The target is a DUF2007 domain-containing protein from Chloroflexota.

Target sequence: MKWEVFATAPDQLTAESWLGLMRNAGIECKLQPGDTVAFLGVSGLPTRIMARSDYVQNALTVLNAYLGNSNAISSDNETTC

Starting antibody Fv, with heavy chain (HC) and light chain (LC) each numbered sequentially: VH: DVQLQESGPSLVKPSQTLSLTCSVTGDSISSYSWSWIRKFPGNRLEYMGYVNDDGSTSYNPSLKSRISITRDTSKNQYYLDLNSVTTEDTATYYCANRLGEYWGQGTLVTVSA VL: DIVLTQSPATLSVTPGNSVSLSCRASQSIMPVLHWYQQKSHESPRLLIKYTTVRESGIPSRFRGRGRGTRFRLSINSVETEDFGMYFCQQPSLHGSTFGGGTKLEIK

Structure prediction before any mutation:
């Protein structure tokens, strides 16, 4: 099973927040090795986030829902009851 | 492809530890996070907890003092230990991966003196 | 502790008609909500994951929607194999929980 980058956060703190979101949703994710600062704090540079290749689409679905992407969510909000 | 099978005793006495095994075939247990779920008489489901691929766990707060979920990657198995059981722990116990894609058949455990 | 309240508890329907099952969360949640079917003497079967995504092999007549506290599972043109129990599940940091279930039965 390969690990693939599916998103890039603007900084390491945001990336770690997204990692927690993914774990809560049951999706295994990690930050790309080399994008993080392991010493004294967090990087302010863009930080790549990876998921297993089988779960990339699931991870994107969760992230888009979290970010409030109206294109991904608003079409579902026009529900018929 | 991926198959799960619960095993363990069908009858446990009050105050004992309920111990179940989930045997996984068709993939490595390192590929998923793994859950235990139980179904009480009356069709109520309760999520008990899960173990991650790194061995970390998350447990239902109502069970946290009594539950342990562990795994053995060399046997491709993971385990439930539930301590100090009462008759209220009588349920059908299921193993499943955390996303709920694969489930075992379930095993009924009766807690009775 | 996020409580999921499913309604109705029982839903009687003639095959061919469409239905909608409700799952209400006690507080707003991410739209990461799963739906399962469980027939008598079977294990739960994942139908919809992440509120809207059908699991592989699930017919297109099953559709999920929702956000916030309100989530629904629609079944268009119910078939006889669809009768059974339906459960919603949320996988939050406060612990994953299931709804109490809706029984879908023949009218």
């Amino acid at each position: 099973m390969k690990w693939e980058v599916f998103a890039t956060a603007p900084d390491q703190l945001t990336a770690e927040s997204w990692l927690g979101l993914m774990r809560n949703a049951g999706i295994e994710c990690k930050l790309q090795p080399g994008d993080t600062v392991a010493f004294l704090g967090v990087s302010g540079l863009p930080t790549r986030i990876m998921a297993r290749s089988d779960y990339v689409q699931n991870a994107l679905t969760v992230l888009n829902a979290y970010l409030g992407n109206s294109n991904a969510i608003s079409s579902d909000n026009e529900t018929t009851c | 492809d991926v198959q799960l099978q619960e095993s363990g005793p069908s009858l446990v006495k009050p105050s004992q530890t309920l111990s179940l095994t989930c045997s996984v075939t068709g993939d490595s247990i390192s590929s998923y996070s793994w859950s235990w779920i139980r179904k009480f008489p009356g069709n109520r489901l309760e999520y008990m907890g899960y173990v991650n691929d790194d061995g970390s766990t998350s447990y239902n707060p109502s069970l946290k003092s009594r539950i342990s979920i562990t795994r053995d990657t060399s046997k491709n198995q993971y385990y439930l230990d539930l301590n100090s059981v009462t008759t209220e722990d009588t349920a059908t116990y299921y193993c499943a991966n955390r996303l709920g894609e694969y489930w075992g058949q379930g095993t009924l455990v009766t807690v009775s003196a | 502790d996020i409580v999921l309240t499913q309604s109705p508890a029982t839903l009687s329907v003639t095959p061919g008609n469409s239905v909608s099952l409700s799952c209400r969360a006690s507080q707003s949640i991410m739209p990461v909500l799963h739906w399962y079917q469980q027939k008598s003497h079977e294990s739960p079967r994942l139908l919809i994951k992440y509120t809207t995504v059908r699991e592989s092999g699930i017919p297109s007549r099953f559709r999920g929607r929702g956000r916030g506290t309100r989530f629904r599972l629609s079944i268009n043109s119910v078939e006889t194999e669809d009768f059974g129990m339906y459960f919603c599940q949320q996988p939050s940091l406060h612990g994953s929980t299931f709804g109490g279930g809706t029984k879908l039965e023949i009218k």

All structures and binding outcomes described here are computed predictions, not measurements.

## Step 1: LC 32 and 50

The LC receives V to F at position 32 in CDR-L1 and Y to G at position 50 in CDR-L2. The starting antibody cannot be placed reliably on the target, so neither original residue has known contacts.

The pair is predicted to impair binding, and the starting design remains the incumbent. The variant's placement is also uncertain, leaving no contacts to explain the result.

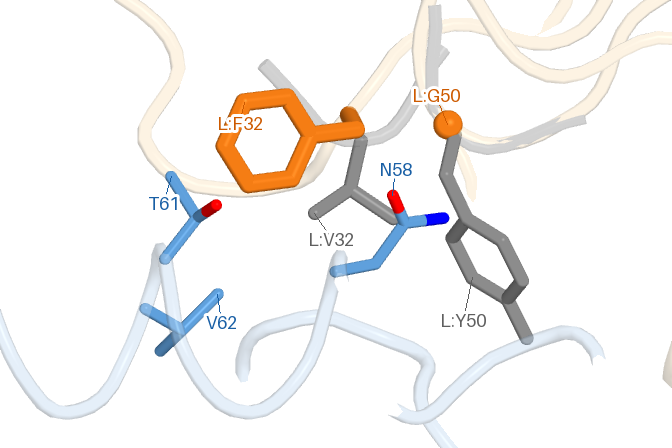
LC Y50G and V32F near target N58, T61 and V62, with the old binder overlaid on the new pose; old side chains are gray, new ones orange and target residues blue. Dashes in these pictures mark polar contacts in a single prediction; the text counts only contacts that most of the models share.

## Step 2: HC 99, LC 30 and 53

The substitutions are L to N at HC position 99 in CDR-H3, M to F at LC position 30 in CDR-L1, and V to T at LC position 53 in CDR-L2. Again, the old contacts are unknown.

Predicted affinity increases, and all three are carried forward. A defined pose emerges: HC N99 lies against target Y55 and hydrogen-bonds to it and to target N58. LC F30 rests on target N69, while LC T53 grazes target T61. An amide can make hydrogen bonds that leucine cannot, which may help, but no substitution can be credited individually.

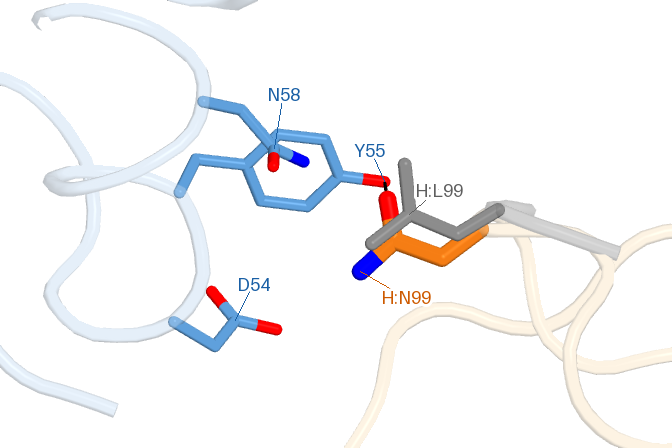
HC L99N with target D54, Y55 and N58, the old binder overlaid on the new pose.

## Step 3: LC 94

This step changes H to D at LC position 94 in CDR-L3, where the histidine only brushes target R23 and N24.

The substitution is predicted to improve binding greatly and joins the incumbent. LC D94 sits against target R23 and forms a salt bridge with it. Nearby, LC S92 gains a backbone-to-backbone hydrogen bond with target N24, although HC N52 loses contact with target R52. Pairing the arginine with a carboxylate probably anchors the loop better than a mostly uncharged histidine does.

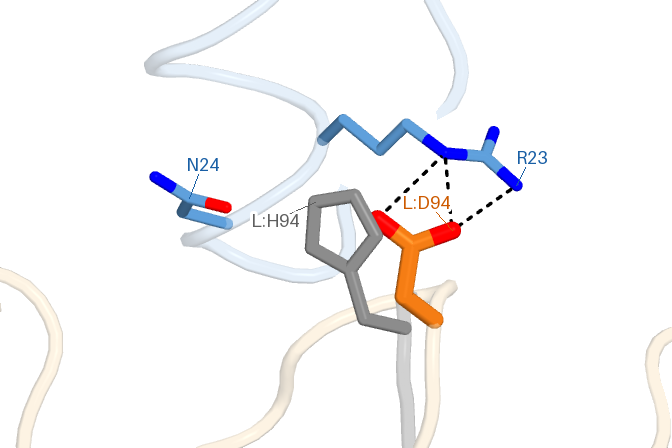
LC H94D with target R23 and N24.

## Step 4: HC 33

Next comes S to F at HC position 33 in CDR-H1. The serine makes only glancing contact with target M1.

The change is predicted to be neutral and is not kept. The ring nestles against target M1, R52 and Y55, and LC K49 gains a hydrogen bond to target N58. However, HC Y50 loses its hydrogen bond to target E28, and HC D54 its salt bridge to target R52. The added packing and lost polar contacts may cancel.

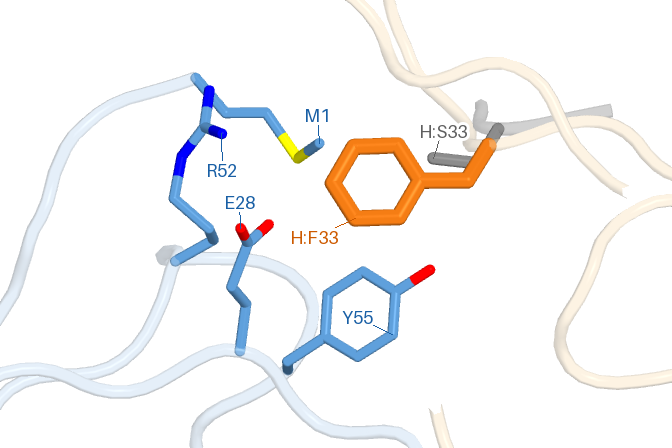
HC S33F with target M1, E28, R52 and Y55, the old binder overlaid on the new pose.

## Step 5: HC 33 and 54

S to F at HC position 33, beside target M1, is now combined with D to E at HC position 54 in CDR-H2, where the aspartate pairs with target R52.

Predicted affinity is essentially unchanged, so the incumbent stands. HC F33 contacts target M1, E28 and Y55, and HC E54 preserves the salt bridge. LC Y50 also meets target A25 and hydrogen-bonds to its backbone. Either acid apparently reaches the arginine, but the extra contacts bring no clear computed advantage.

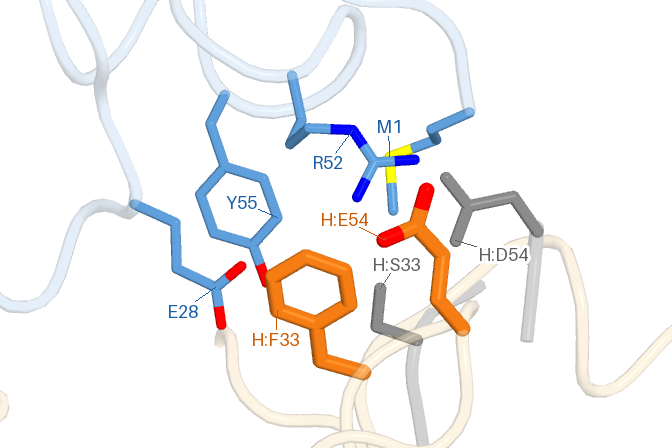
HC S33F and D54E with target M1, E28, R52 and Y55.

## Step 6: HC 54 and 98

D to E at HC position 54, the partner of target R52, accompanies R to Y at HC position 98 in CDR-H3. This arginine hydrogen-bonds to the target's G26 backbone and to target Y55, which it also lies against.

The combination is computed to be unfavorable and is dropped. HC E54 retains the salt bridge, and HC Y98 touches target G26 and keeps the backbone bond, but it no longer engages target Y55. That loss is a plausible cause, since a rigid ring cannot mimic arginine's flexible reach.

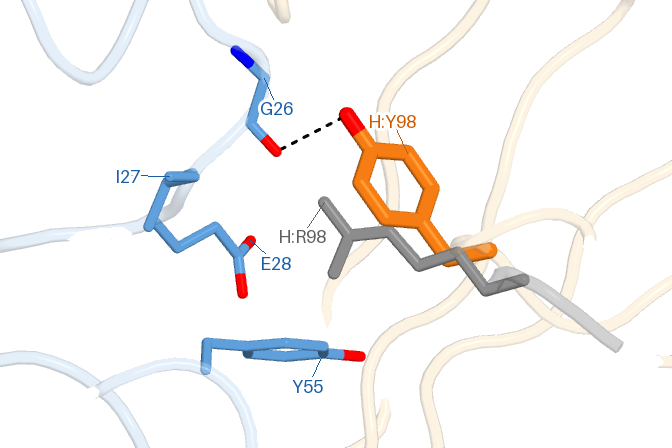
HC R98Y with target G26, I27, E28 and Y55.

## Step 7: HC 31 and 58, LC 91

The HC takes S to N at position 31 in CDR-H1 and S to Y at position 58 in CDR-H2; neither serine has a lasting target contact. The LC takes P to R at position 91 in CDR-L3, where proline rests on target A25.

Predicted affinity decreases sharply, and the variant is discarded. HC N31 skims target E28, HC Y58 finds no stable partner, and LC R91 contacts target N24 and A25, bonding to the N24 backbone. The pose shifts: HC D53 and D54 pair with target R23, while HC hydrogen bonds to target E28 and M1 disappear. The bulky arginine may be displacing the antibody, though it is not tested alone here.

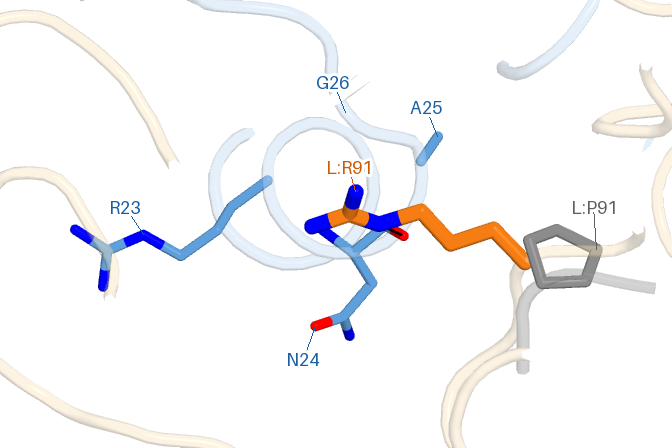
LC P91R with target R23, N24, A25 and G26, the old binder overlaid on the new pose.

## Step 8: HC 50, LC 32 and 91

Y to P at HC position 50 replaces a CDR-H2 residue that touches and hydrogen-bonds to target E28. With it come V to F at LC position 32, which contacts target N24 and A25, and P to G at LC position 91, also against A25.

The set is predicted to be strongly deleterious and is rejected. The antibody no longer has a dependable placement. Altered backbone flexibility or crowding near target A25 could contribute, but there are no contacts to check.

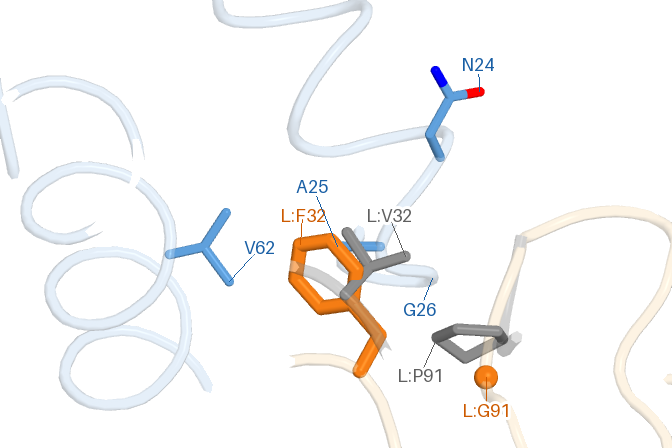
LC V32F and P91G near target N24, A25, G26 and V62.

## Step 9: LC 50, 91 and 94

The LC substitutions are Y to P at position 50, P to F at position 91, and D to E at position 94. The tyrosine covers target N58, T61 and V62, the proline meets target A25, and the aspartate pairs with target R23.

Together they are predicted to impair binding severely, so none is kept. In a different pose, LC P50 touches target Y55 and N58, LC F91 touches target G26, and LC E94 has no persistent partner. Conserving charge does not secure the salt bridge here, perhaps because the other substitutions move the loop.

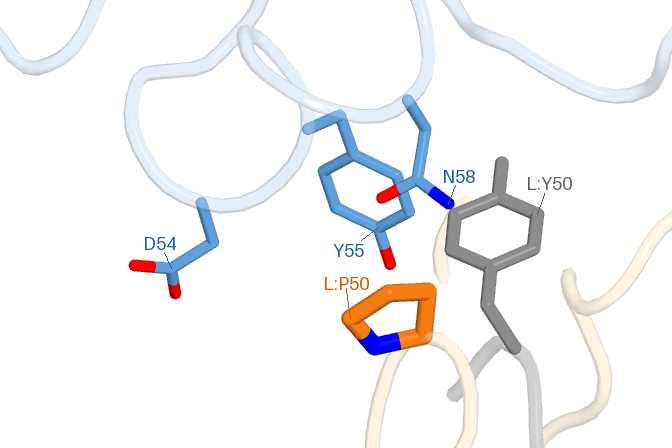
LC Y50P with target D54, Y55 and N58, the old binder overlaid on the new pose.

## Step 10: LC 30 and 91

F to I at LC position 30 is paired with P to R at LC position 91. In the incumbent, the phenylalanine lies against target A65 and N69, and the proline against target A25.

Predicted affinity decreases, and the incumbent is retained. LC I30 contacts target V62 and Y66, while LC R91 touches target A25 and bonds to its backbone. The pose shifts, giving the HC new bonds to target R23 and N24 at the expense of those to E28 and M1. The resemblance to step 7 suggests that the shared arginine drives the movement.

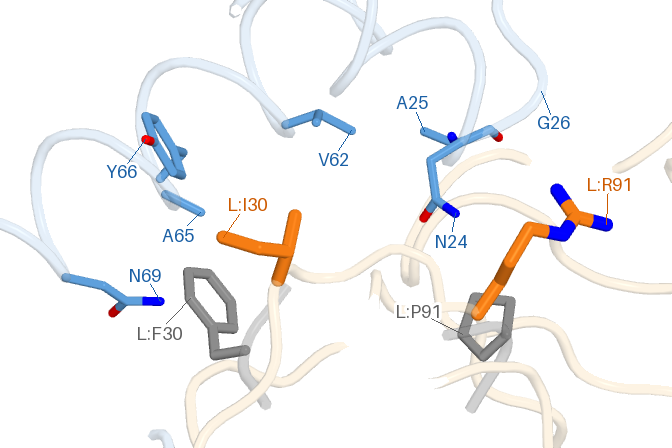
LC F30I and P91R with target N24, A25, G26, V62, A65, Y66 and N69, the old binder overlaid on the new pose.

## Step 11: HC 54 and LC 93

D to Y at HC position 54 replaces the acid facing target R52, and L to N at LC position 93 alters CDR-L3. The leucine contacts target R23, G26 and E28 and shares a backbone hydrogen bond with R23.

This pair is computed to be highly unfavorable and is set aside. HC Y54 has no consistent contact, and LC N93 scarcely reaches target R23. The pose shifts, breaking HC hydrogen bonds to target E28 and M1. Losing either the charge pair or the leucine's nonpolar bulk could be responsible.

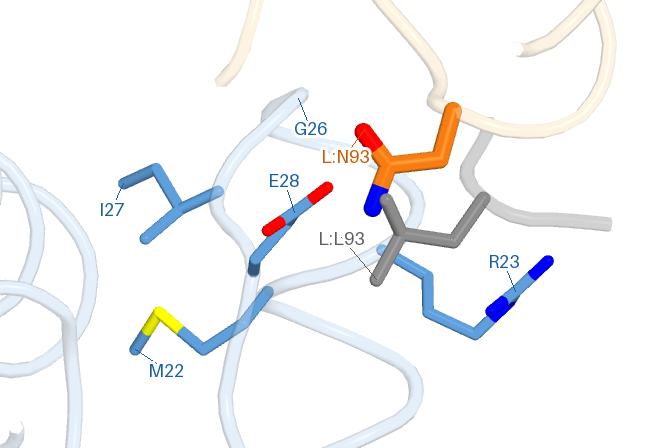
LC L93N with target M22, R23, G26, I27 and E28.

## Step 12: LC 91

P to R at LC position 91, against target A25, is now made alone.

Predicted affinity decreases steeply, and the proline stays. The arginine contacts target N24 and A25 and bonds to the A25 backbone, but the antibody adopts another pose. This substitution is thus enough to disturb the modelled interface. Every variant replacing this proline has fared worse, suggesting that its compact size and backbone constraint both matter.

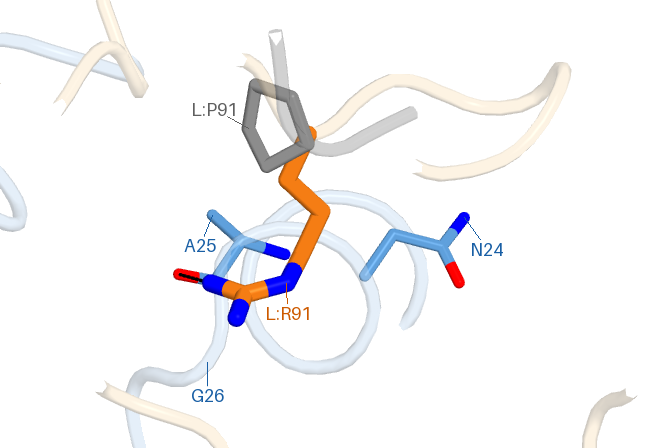
LC P91R with target N24, A25 and G26, the old binder overlaid on the new pose.

## Step 13: LC 92

The substitution is S to W at LC position 92 in CDR-L3. The serine touches target N24, and their backbones are hydrogen-bonded.

Tryptophan is predicted to be markedly deleterious and is not adopted. It contacts target L21, N24 and A25 in a different pose, without the backbone bond. A large side chain probably prevents the close approach that this bond requires.

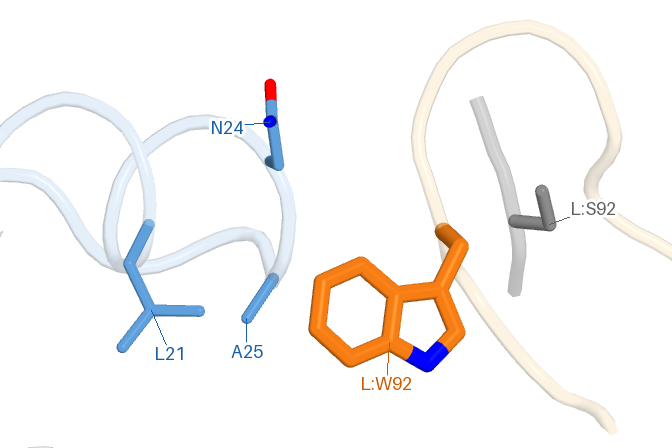
LC S92W with target L21, N24 and A25, the old binder overlaid on the new pose.

## Step 14: HC 98

R to Y at HC position 98 is tested by itself, replacing the arginine that links the target's G26 backbone and Y55.

It is predicted to impair binding greatly, so the arginine is retained. The tyrosine touches target G26 but makes neither hydrogen bond, and HC Y50 loses its bond to target E28. Both tyrosine variants give up target Y55, supporting the inference that arginine's ability to span these sites matters.

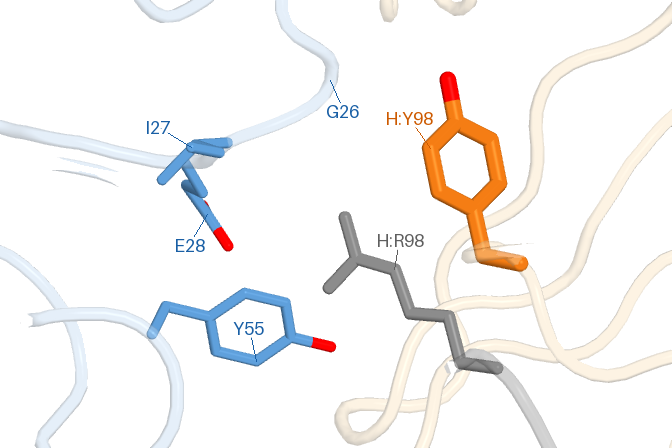
HC R98Y alone, with target G26, I27, E28 and Y55.

## Step 15: HC 99, LC 30 and 92

This step combines N to K at HC position 99, F to N at LC position 30, and S to L at LC position 92. The old residues respectively hydrogen-bond to target Y55, cover target A65 and N69, and bond through the backbone to target N24.

Predicted affinity decreases substantially, and the incumbent holds. HC K99 lies against target Y55 but bonds to the target's D54 backbone instead. LC N30 just grazes target L21, and LC L92 touches target R23 and N24 without the backbone bond. LC contacts with target A65 and T61 also fade. Reduced nonpolar coverage and crowding at position 92 are plausible causes that cannot be separated here.

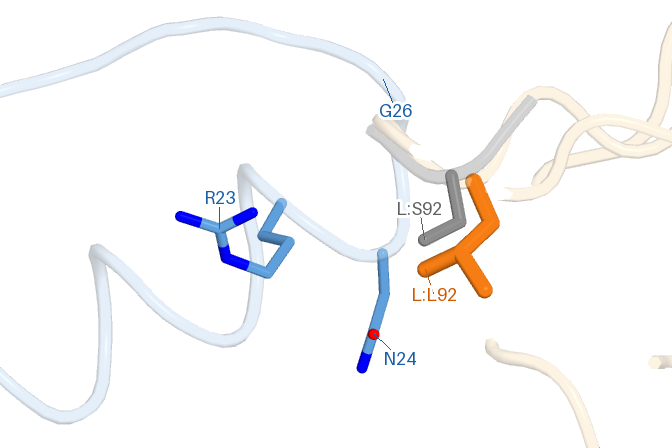
LC S92L with target R23, N24 and G26.

## Step 16: HC 33 and LC 31

S to F at HC position 33, where serine brushes target M1, is joined by P to I at LC position 31 in CDR-L1, where proline contacts target V62 and A65.

The combination is predicted to be beneficial and becomes the incumbent. HC F33 fits against target M1, R52 and Y55, while LC I31 contacts target A65. HC R98 gains a salt bridge to target E28, and HC Y32 and N99 engage target D54. The HC Y50 bond to target E28 and the HC D54 bridge to target R52 are lost. Since HC F33 alone is computed to be neutral, the gain seems to require LC I31, perhaps through a small adjustment of fit. The isoleucine's own contacts do not explain it, and it is never tested alone.

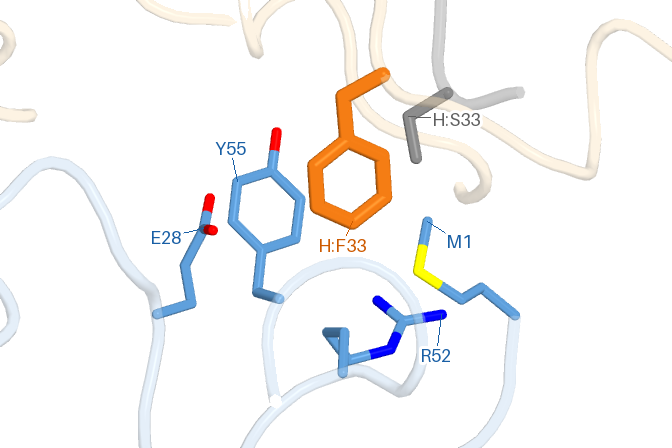
HC S33F, in the variant also carrying LC P31I, with target M1, E28, R52 and Y55.

## What the predictions favor

The design from step 16 is the overall best, with a confidently modelled interface and far higher predicted affinity than the start. It carries HC S33F and L99N and LC M30F, P31I, V53T and H94D.

Final sequence: VH: DVQLQESGPSLVKPSQTLSLTCSVTGDSISSYFWSWIRKFPGNRLEYMGYVNDDGSTSYNPSLKSRISITRDTSKNQYYLDLNSVTTEDTATYYCANRNGEYWGQGTLVTVSA VL: DIVLTQSPATLSVTPGNSVSLSCRASQSIFIVLHWYQQKSHESPRLLIKYTTTRESGIPSRFRGRGRGTRFRLSINSVETEDFGMYFCQQPSLDGSTFGGGTKLEIK

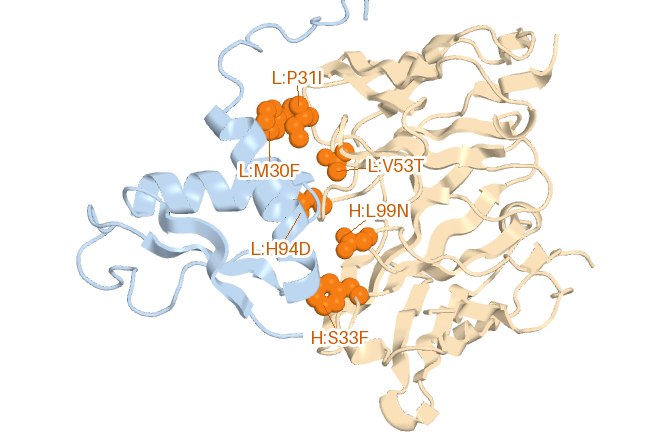
The final complex, with the target pale blue, the binder pale orange and side chains that differ from the start as orange spheres.

Around target R23 to E28, the predictions favor a close-fitting CDR-L3: proline at LC 91, a small serine at 92, leucine at 93 and aspartate at 94. The aspartate facing target R23 is the best-isolated gain.

On the HC, they favor arginine at 98 to reach target G26, E28 and Y55, and asparagine at 99 to hydrogen-bond to target D54 and N58. HC N52 bonds to target E28, and the acidic HC D53 engages target M1 and R52. The ring of HC F33 covers target M1, R52 and Y55, but shows a predicted benefit only alongside LC I31.

The target's helical surface, including L21, A25, T61, V62, A65 and Y66, appears to suit the aromatic and aliphatic side chains of LC F30, I31, V32 and Y50, although this evidence comes from combined substitutions.

The predictions argue against bulky residues at LC 91 or 92, tyrosine at HC 98, and new contacts bought by displacing the established pose.